# Substitutions in a nanobody modelled against PqqD

The target is coenzyme PQQ synthesis protein D (PqqD) from Micromonosporaceae.

Target sequence, possibly a single domain: MSEQQTTHRVDRARVVWRQTGQEIVVLDTVGAVYYGLDRSGALLWELLVTGTPESELVARLVRDAPVDPAQARKDVHTFLTELRRHGLLEPV

Starting nanobody, numbered sequentially along the chain: QVQLVESGGGPVEAGGSLRLSCAASGRTSSISAMAWFRQAPGKEREFLSVLLWSGEVLSIADSVKGRFTMSRDPAKITVYLQMNGLKPEDTAVYYCAAAKIPGLTNLLSAESFGDWGQGTQVTVSS

Modelled complex:
Amino acid sequence: MSEQQTTHRVDRARVVWRQTGQEIVVLDTVGAVYYGLDRSGALLWELLVTGTPESELVARLVRDAPVDPAQARKDVHTFLTELRRHGLLEPV
Amino acid sequence: QVQLVESGGGPVEAGGSLRLSCAASGRTSSISAMAWFRQAPGKEREFLSVLLWSGEVLSIADSVKGRFTMSRDPAKITVYLQMNGLKPEDTAVYYCAAAKIPGLTNLLSAESFGDWGQGTQVTVSS
């Protein structure tokens, strides 16, 4: 029983996506824009589809795209910020 | 740093065809996407087509759909633009661009591409 973190989730009413190689292509059906996600972004996206706290995103980067924890926290923060700026996540 | 060199431009009669090439050299292992843009005199750079290196052509602009085809040489870091049914309106400098895709990248925006070739002139006469 601990303090709950915000759950971040892809706005499935707005976007569609598909895997291509180790990358994901996202179509924003409202903005009519294609976004590319690299290998690390694709790993995080898979968690965001079902909904995930930021700490799980950081843990995934540390595990699977070995970066130190401080850099992983910065990278996840930047990634989430960009996704929200473009309207690709559900409102919190 | 990636160096991009376009070739294959030149004069062509309306209705004709050209094939542009773009060869990449230098730190090419960082390239995840390559694209073609063009810029006509007095206009902004126009997106034409983009591919992800791990996949096939992702998108092509409506203005050239059915006439232009982007492709790549899987053995090299080289992309092509096959241009058929050329019109005087296609007269422009054609640019090749490359990017690494760090996190989230808008694949239709010129600002997402950090490496550019010098351009090759295509001139379509009526």

Every structure and outcome here is a computed prediction, with no binding measurements behind it.

## CDR3 and the neighbouring CDR2 loop

The first step, p.Leu104Asn in CDR3, is predicted to destabilize the complex greatly. The nanobody's Leu104 lies against the target's Tyr35, Leu37 and Leu88 and its helix residues Glu82, Leu83 and His86. With asparagine, no reliable binding mode emerges. A polar amide probably suits this largely hydrophobic patch poorly, and leucine stays.

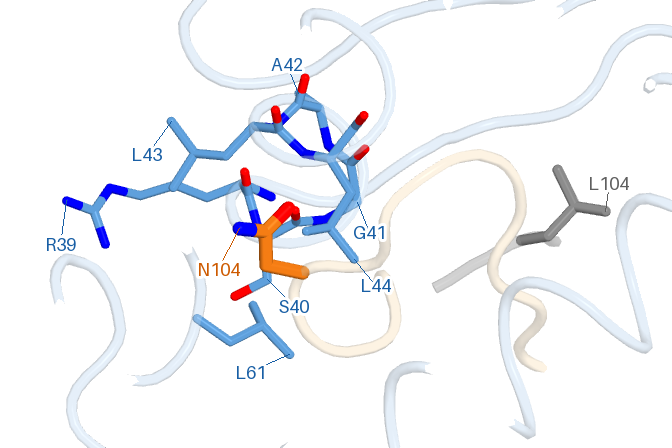
The p.Leu104Asn variant laid onto the earlier pose, with the old side chain gray, the new one orange and target residues, including Arg39, Leu43 and Leu44, blue. Dashes in these pictures mark polar contacts in a single prediction; the text counts only contacts that most of the models share.

Next, p.Ser54Asp/p.Thr105Ser gives a predicted loss and is dropped. Ser54 in CDR2 only grazes the target's Thr20, while Thr105 in CDR3 forms a main-chain hydrogen bond with the target's Gly36. The variant's placement is uncertain, and either the added charge or the missing methyl group could be responsible.

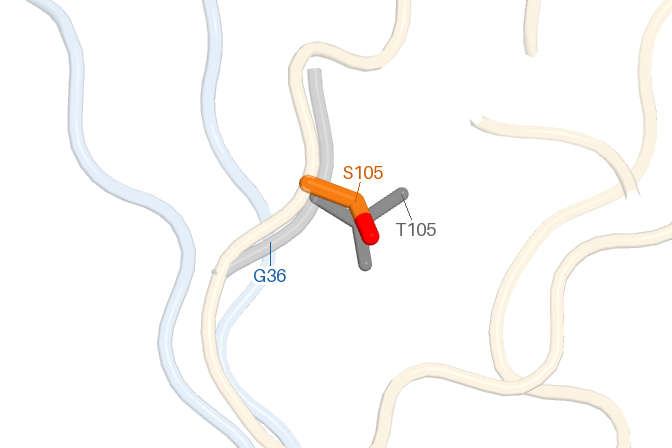
The p.Thr105Ser substitution beside the target's Gly36.

With p.Ala99Leu, the predicted gain is large, and the variant becomes the working design. Neither side chain at this CDR3 position touches the target consistently, so contacts do not explain the result. Leucine may support the loop from within the nanobody.

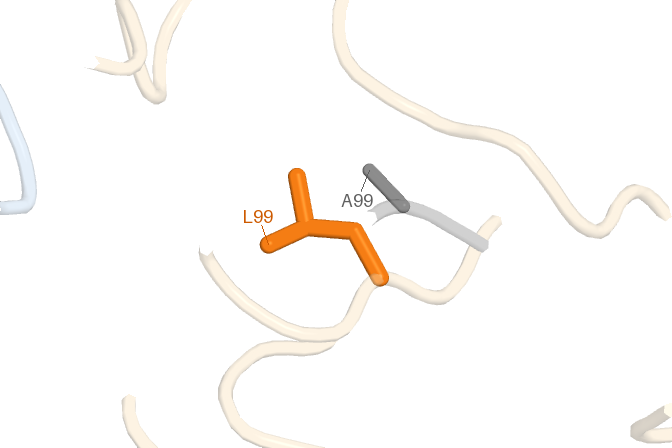
The p.Ala99Leu substitution, with no target residue near enough to draw.

A large predicted loss follows p.Gly103Ser. The backbone of the nanobody's Gly103 hydrogen-bonds to the target's Asp38, including its main chain, whereas the serine variant has no dependable pose. Glycine, which is retained, may allow a backbone shape or close approach that a side chain hinders.

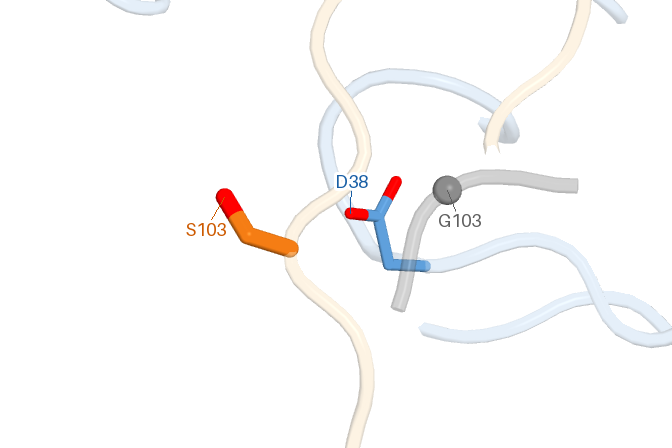
The p.Gly103Ser variant laid onto the earlier pose, near the target's Asp38.

The substitution p.Leu107Ala is predicted to destabilize the complex severely. The nanobody's Leu107 makes a main-chain hydrogen bond with the target's Tyr34 and rests against the strand from Tyr34 to Gly36. Alanine could in principle keep that bond, yet the variant cannot be placed reliably. The leucine side chain therefore seems to matter, and it stays.

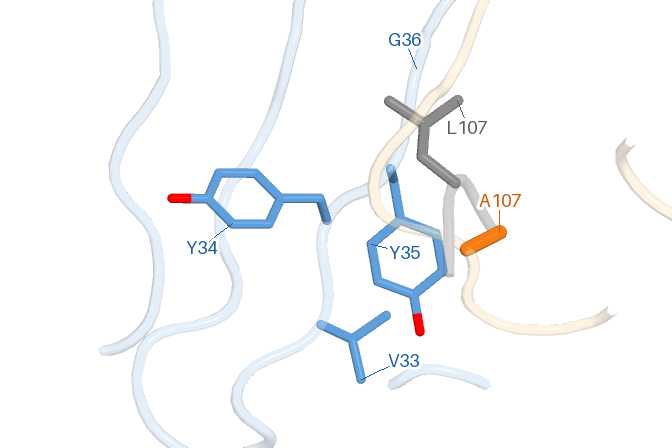
The p.Leu107Ala variant laid onto the earlier pose, along target residues Val33 to Gly36.

The pair p.Ser54Asn/p.Leu108Gln brings a predicted gain, and both join the working design. Asn54 skims the target's Thr20 much as serine does. In CDR3, Leu108 lies against the target's Val33 and Tyr34, while Gln108 keeps the Val33 contact and hydrogen-bonds to the Tyr34 backbone. An amide suits an exposed strand backbone, but the pairing leaves the credit unassigned.

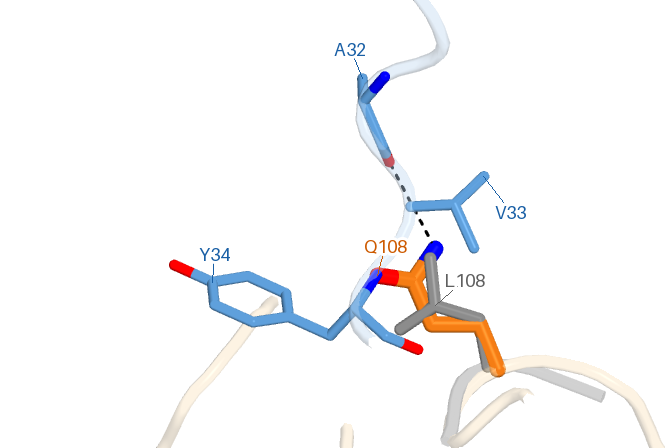
The p.Leu108Gln substitution beside the target's Ala32, Val33 and Tyr34.

## CDR3 along the target's strand and helix

For p.Thr105Ile, the outcome is a predicted loss. Isoleucine preserves the main-chain bond to the target's Gly36 and adds packing there, but the nanobody's Leu104 loses touch with the target's Leu88. The bulkier residue may nudge its neighbour out of position, and threonine is kept.

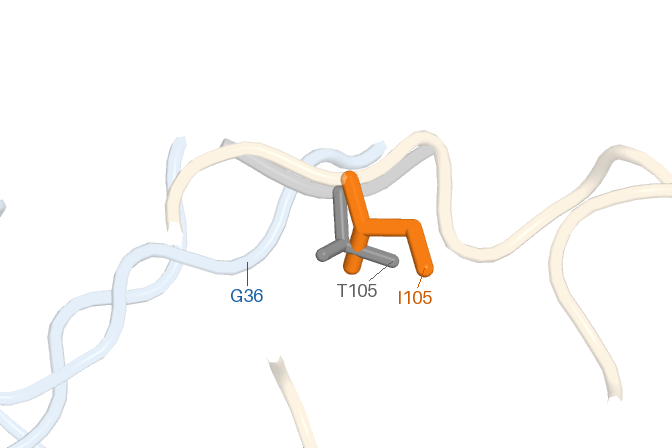
The p.Thr105Ile substitution next to the target's Gly36.

Predicted stability is essentially unchanged by p.Leu104Val. Valine keeps the target's Tyr35, Glu82 and Leu83, gives up Leu37 and Leu88, and picks up Phe79. Elsewhere, the nanobody's Asn54 gains a hydrogen bond to the target's Thr20. The patch seems to accept a smaller nonpolar residue, but without an advantage, leucine remains.

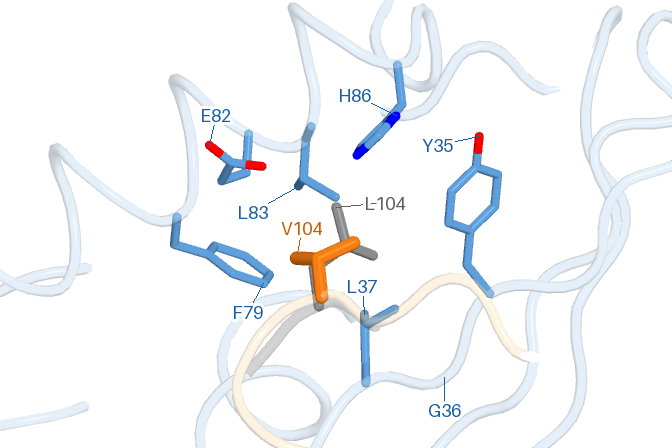
The p.Leu104Val substitution among target residues including Tyr35, Phe79, Glu82 and Leu83.

The model predicts that p.Asn106Ile destabilizes the complex. Both side chains lean on the target's Tyr35, but the surrounding contacts shift. The nanobody's Leu107 gains packing with the target's Val25, as does Gln108 with Tyr34, while Ile101 loses the target's Asp38 and Leu104 loses Leu88. The branched residue may reseat the loop less favorably, so asparagine stays.

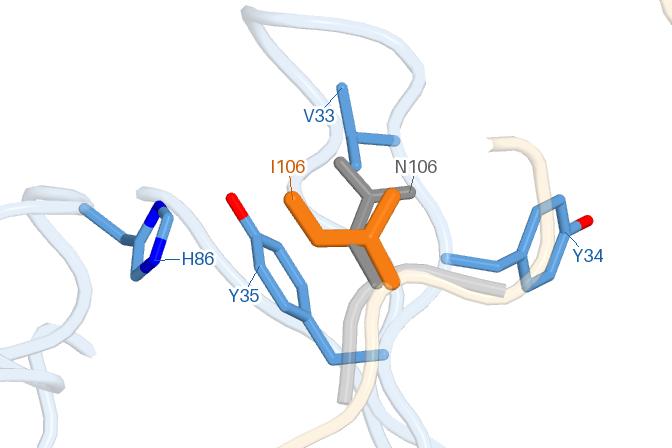
The p.Asn106Ile substitution near the target's Val33, Tyr34, Tyr35 and His86.

Together, p.Leu104His/p.Leu107His produce a large predicted loss and are discarded. The nanobody's leucines cover the target's Tyr34 to Leu37 stretch and part of the helix, and with histidines no trustworthy pose is found. Polar rings plausibly fit these surfaces badly, though their separate effects are unknown.

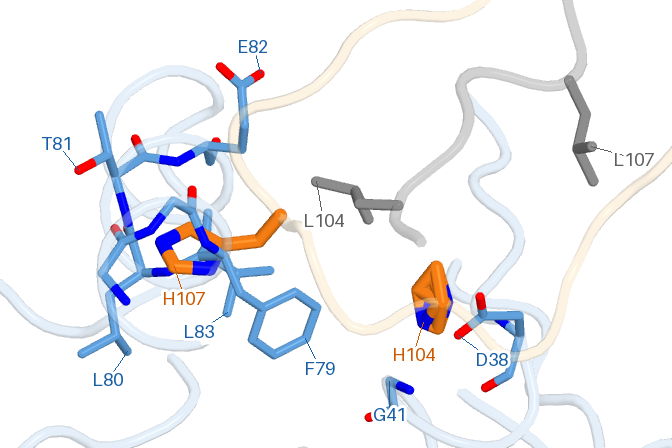
The p.Leu104His/p.Leu107His variant laid onto the earlier pose, with target residues including Asp38, Phe79, Glu82 and Leu83.

## Loop residues near the target's Thr20, Glu23 and Asp38

In the next step, p.Pro102Val is predicted to stabilize the complex greatly, and it enters the working design. Proline and valine at this CDR3 position both merely brush the target's Asp38, so contacts offer no explanation. Removing the proline ring may let the adjacent Ile101 and Gly103 settle more comfortably.

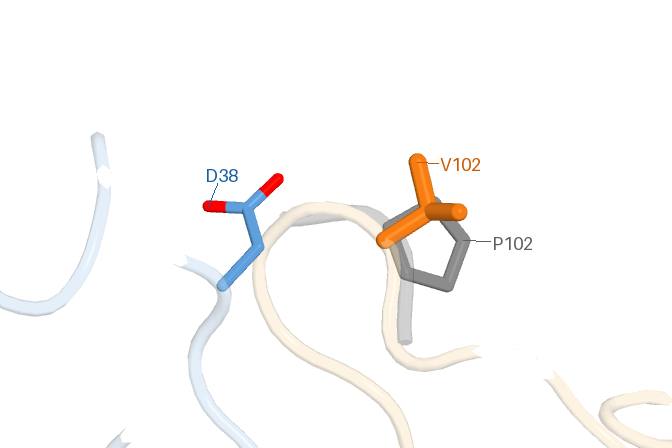
The p.Pro102Val substitution near the target's Asp38.

The substitution p.Asn54Leu is neutral in the prediction. Asparagine grazes the target's Thr20, and leucine lightly touches Thr20 and Gly21. This CDR2 position seems too peripheral for the swap from polar to nonpolar to matter, and Asn54 is carried on.

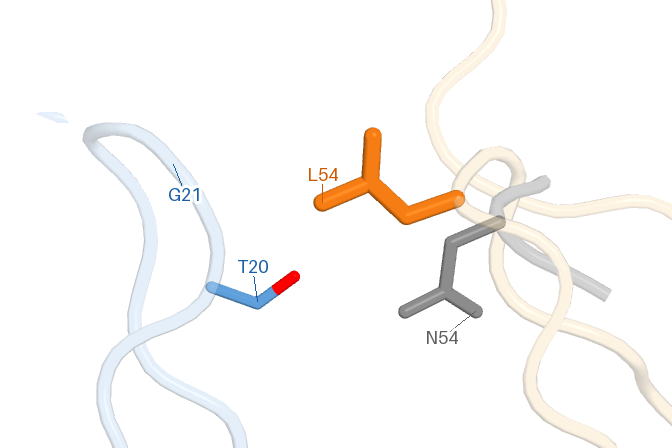
The p.Asn54Leu substitution beside the target's Thr20 and Gly21.

Combining p.Ile101Pro/p.Asn106Gly leads to a large predicted loss. The nanobody's Ile101 rests on the target's Glu23, Gly36, Leu37 and Asp38, and proline keeps these except Gly36. Gly106 loses the Tyr35 contact, and the nanobody docks differently. Stiffening one part of CDR3 while loosening another may distort it, and neither substitution is kept.

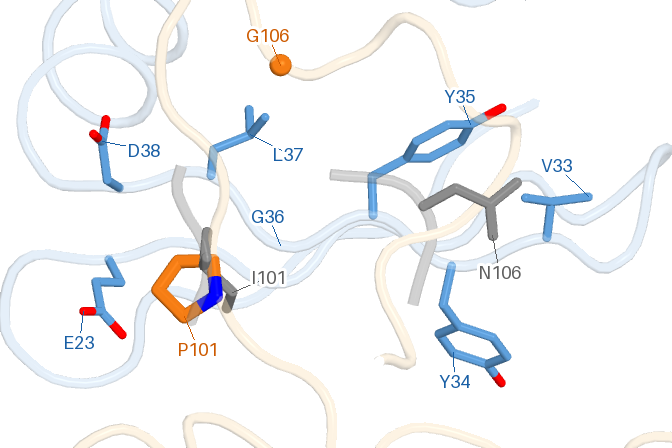
The p.Ile101Pro/p.Asn106Gly substitutions with the target's Glu23 and residues Val33 to Asp38.

## The target's helix face and nearby acidic residues

No appreciable change is predicted for p.Leu104Met. Methionine holds the target's Tyr35, Leu37, Glu82 and Leu83, and trades Leu88 for His86. Like valine, it suggests that the patch accepts various nonpolar, non-aromatic shapes. The working design keeps leucine.

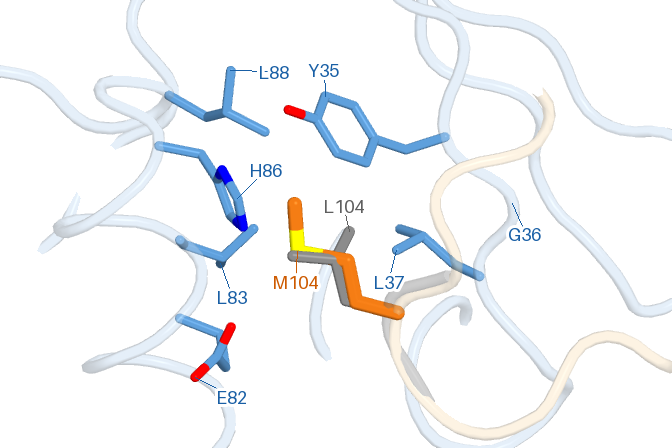
The p.Leu104Met substitution among target residues including Tyr35, Leu37, Leu83 and His86.

A predicted loss accompanies p.Ser59Pro/p.Leu104Phe, which is set aside. Phe104 keeps leucine's partners and also reaches the target's Phe79 and His86. In CDR2, Pro59 touches the target's Tyr34 as serine does, but the nanobody's Leu58 loses the target's Val25. Either proline or the larger ring could be at fault, and broader contact at position 104 does not ensure a gain.

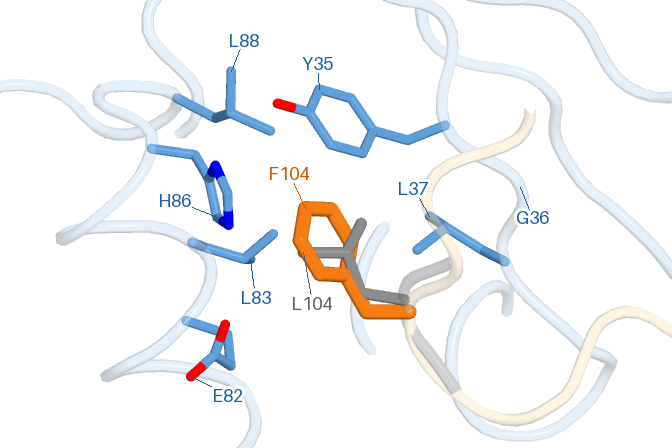
The p.Leu104Phe substitution with target residues including Tyr35, Leu37, Leu83 and His86.

On its own, p.Ile101Glu is predicted to destabilize the complex sharply. Isoleucine's packing on the target's Glu23 and Gly36 to Asp38 disappears, and the new carboxylate sits close to Glu23. Charge repulsion and lost packing probably both contribute, so Ile101 stays.

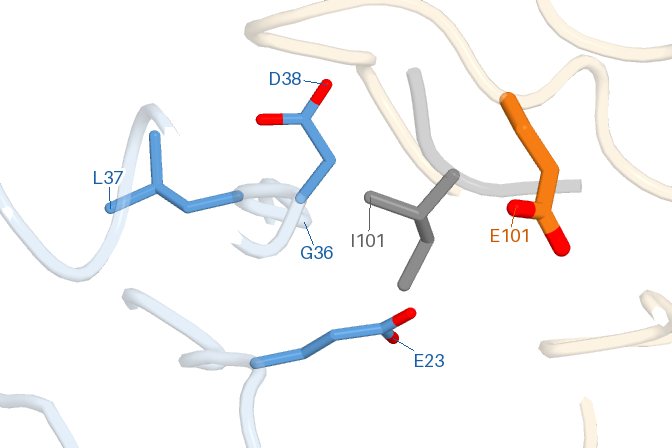
The p.Ile101Glu substitution near the target's Glu23, Gly36, Leu37 and Asp38.

The step p.Ile101Ala/p.Asn106Gln yields a large predicted loss and is not adopted. Unlike isoleucine, Ala101 has no lasting contact with the target, while Gln106 keeps the target's Tyr35 and adds Val33. The lost packing at position 101 is a plausible cause, although glutamine is not tested alone.

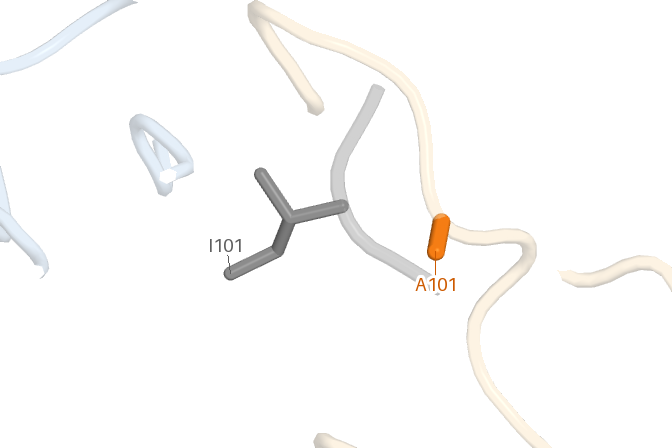
The p.Ile101Ala substitution with the old binder laid onto the new pose and no target residue close enough to draw.

With p.Gly103Lys/p.Leu104Arg, the complex is predicted to be far less stable. The earlier residues supply backbone bonds to the target's Asp38 and packing between strand and helix, whereas the variant has no well-defined pose. Positive charges might seem to suit the target's Asp38 and Glu82, but they probably cannot replace that close fit. Both are dropped.

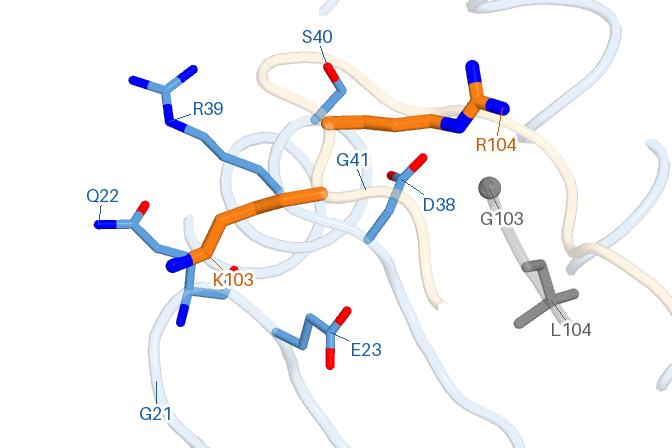
The p.Gly103Lys/p.Leu104Arg variant laid onto the earlier pose, with target residues including Glu23, Asp38 and Arg39.

## The whole interface

The best design carries p.Ser54Asn/p.Ala99Leu/p.Pro102Val/p.Leu108Gln. It shows a large predicted gain over the start, and its interface is modelled with confidence.

Its sequence: QVQLVESGGGPVEAGGSLRLSCAASGRTSSISAMAWFRQAPGKEREFLSVLLWNGEVLSIADSVKGRFTMSRDPAKITVYLQMNGLKPEDTAVYYCAALKIVGLTNLQSAESFGDWGQGTQVTVSS

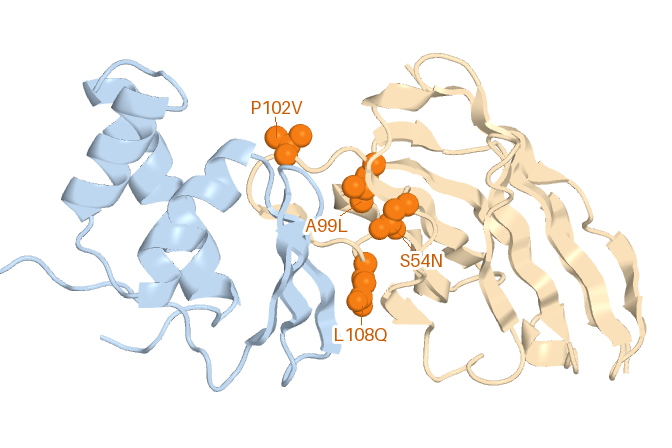
The whole final complex, with the target pale blue, the nanobody pale orange and side chains that differ from the start as orange spheres.

The predictions favor a CDR3 that follows the target's strand, with the backbones of Gly103, Thr105 and Leu107 bonding to the target's Asp38, Gly36 and Tyr34, respectively. Around this frame, they favor nonpolar bulk at nanobody positions 101 and 107, and leucine, valine or methionine at 104, facing the target's Tyr35 and Leu83. Thr105 and Asn106 both fare better than isoleucine, and Gln108 can bond to the target's Tyr34 backbone.

Outside CDR3, the modelled nanobody uses Leu52 and Leu58 to cover the target's Val25, and Leu58 and Ser59 to meet Tyr34. Its Ser32 hydrogen-bonds to the target's Glu23, and its Glu56 forms a salt bridge with Arg18. None of these is tested in isolation.

The predictions disfavor a side chain at nanobody position 103, polar residues at 104, a shortened side chain at 107 and a negative charge at 101 beside the target's Glu23. The largest predicted gains come from Leu99 and Val102, which have little or no contact with the target, so residues that may shape the loop deserve as much attention as those that touch PqqD.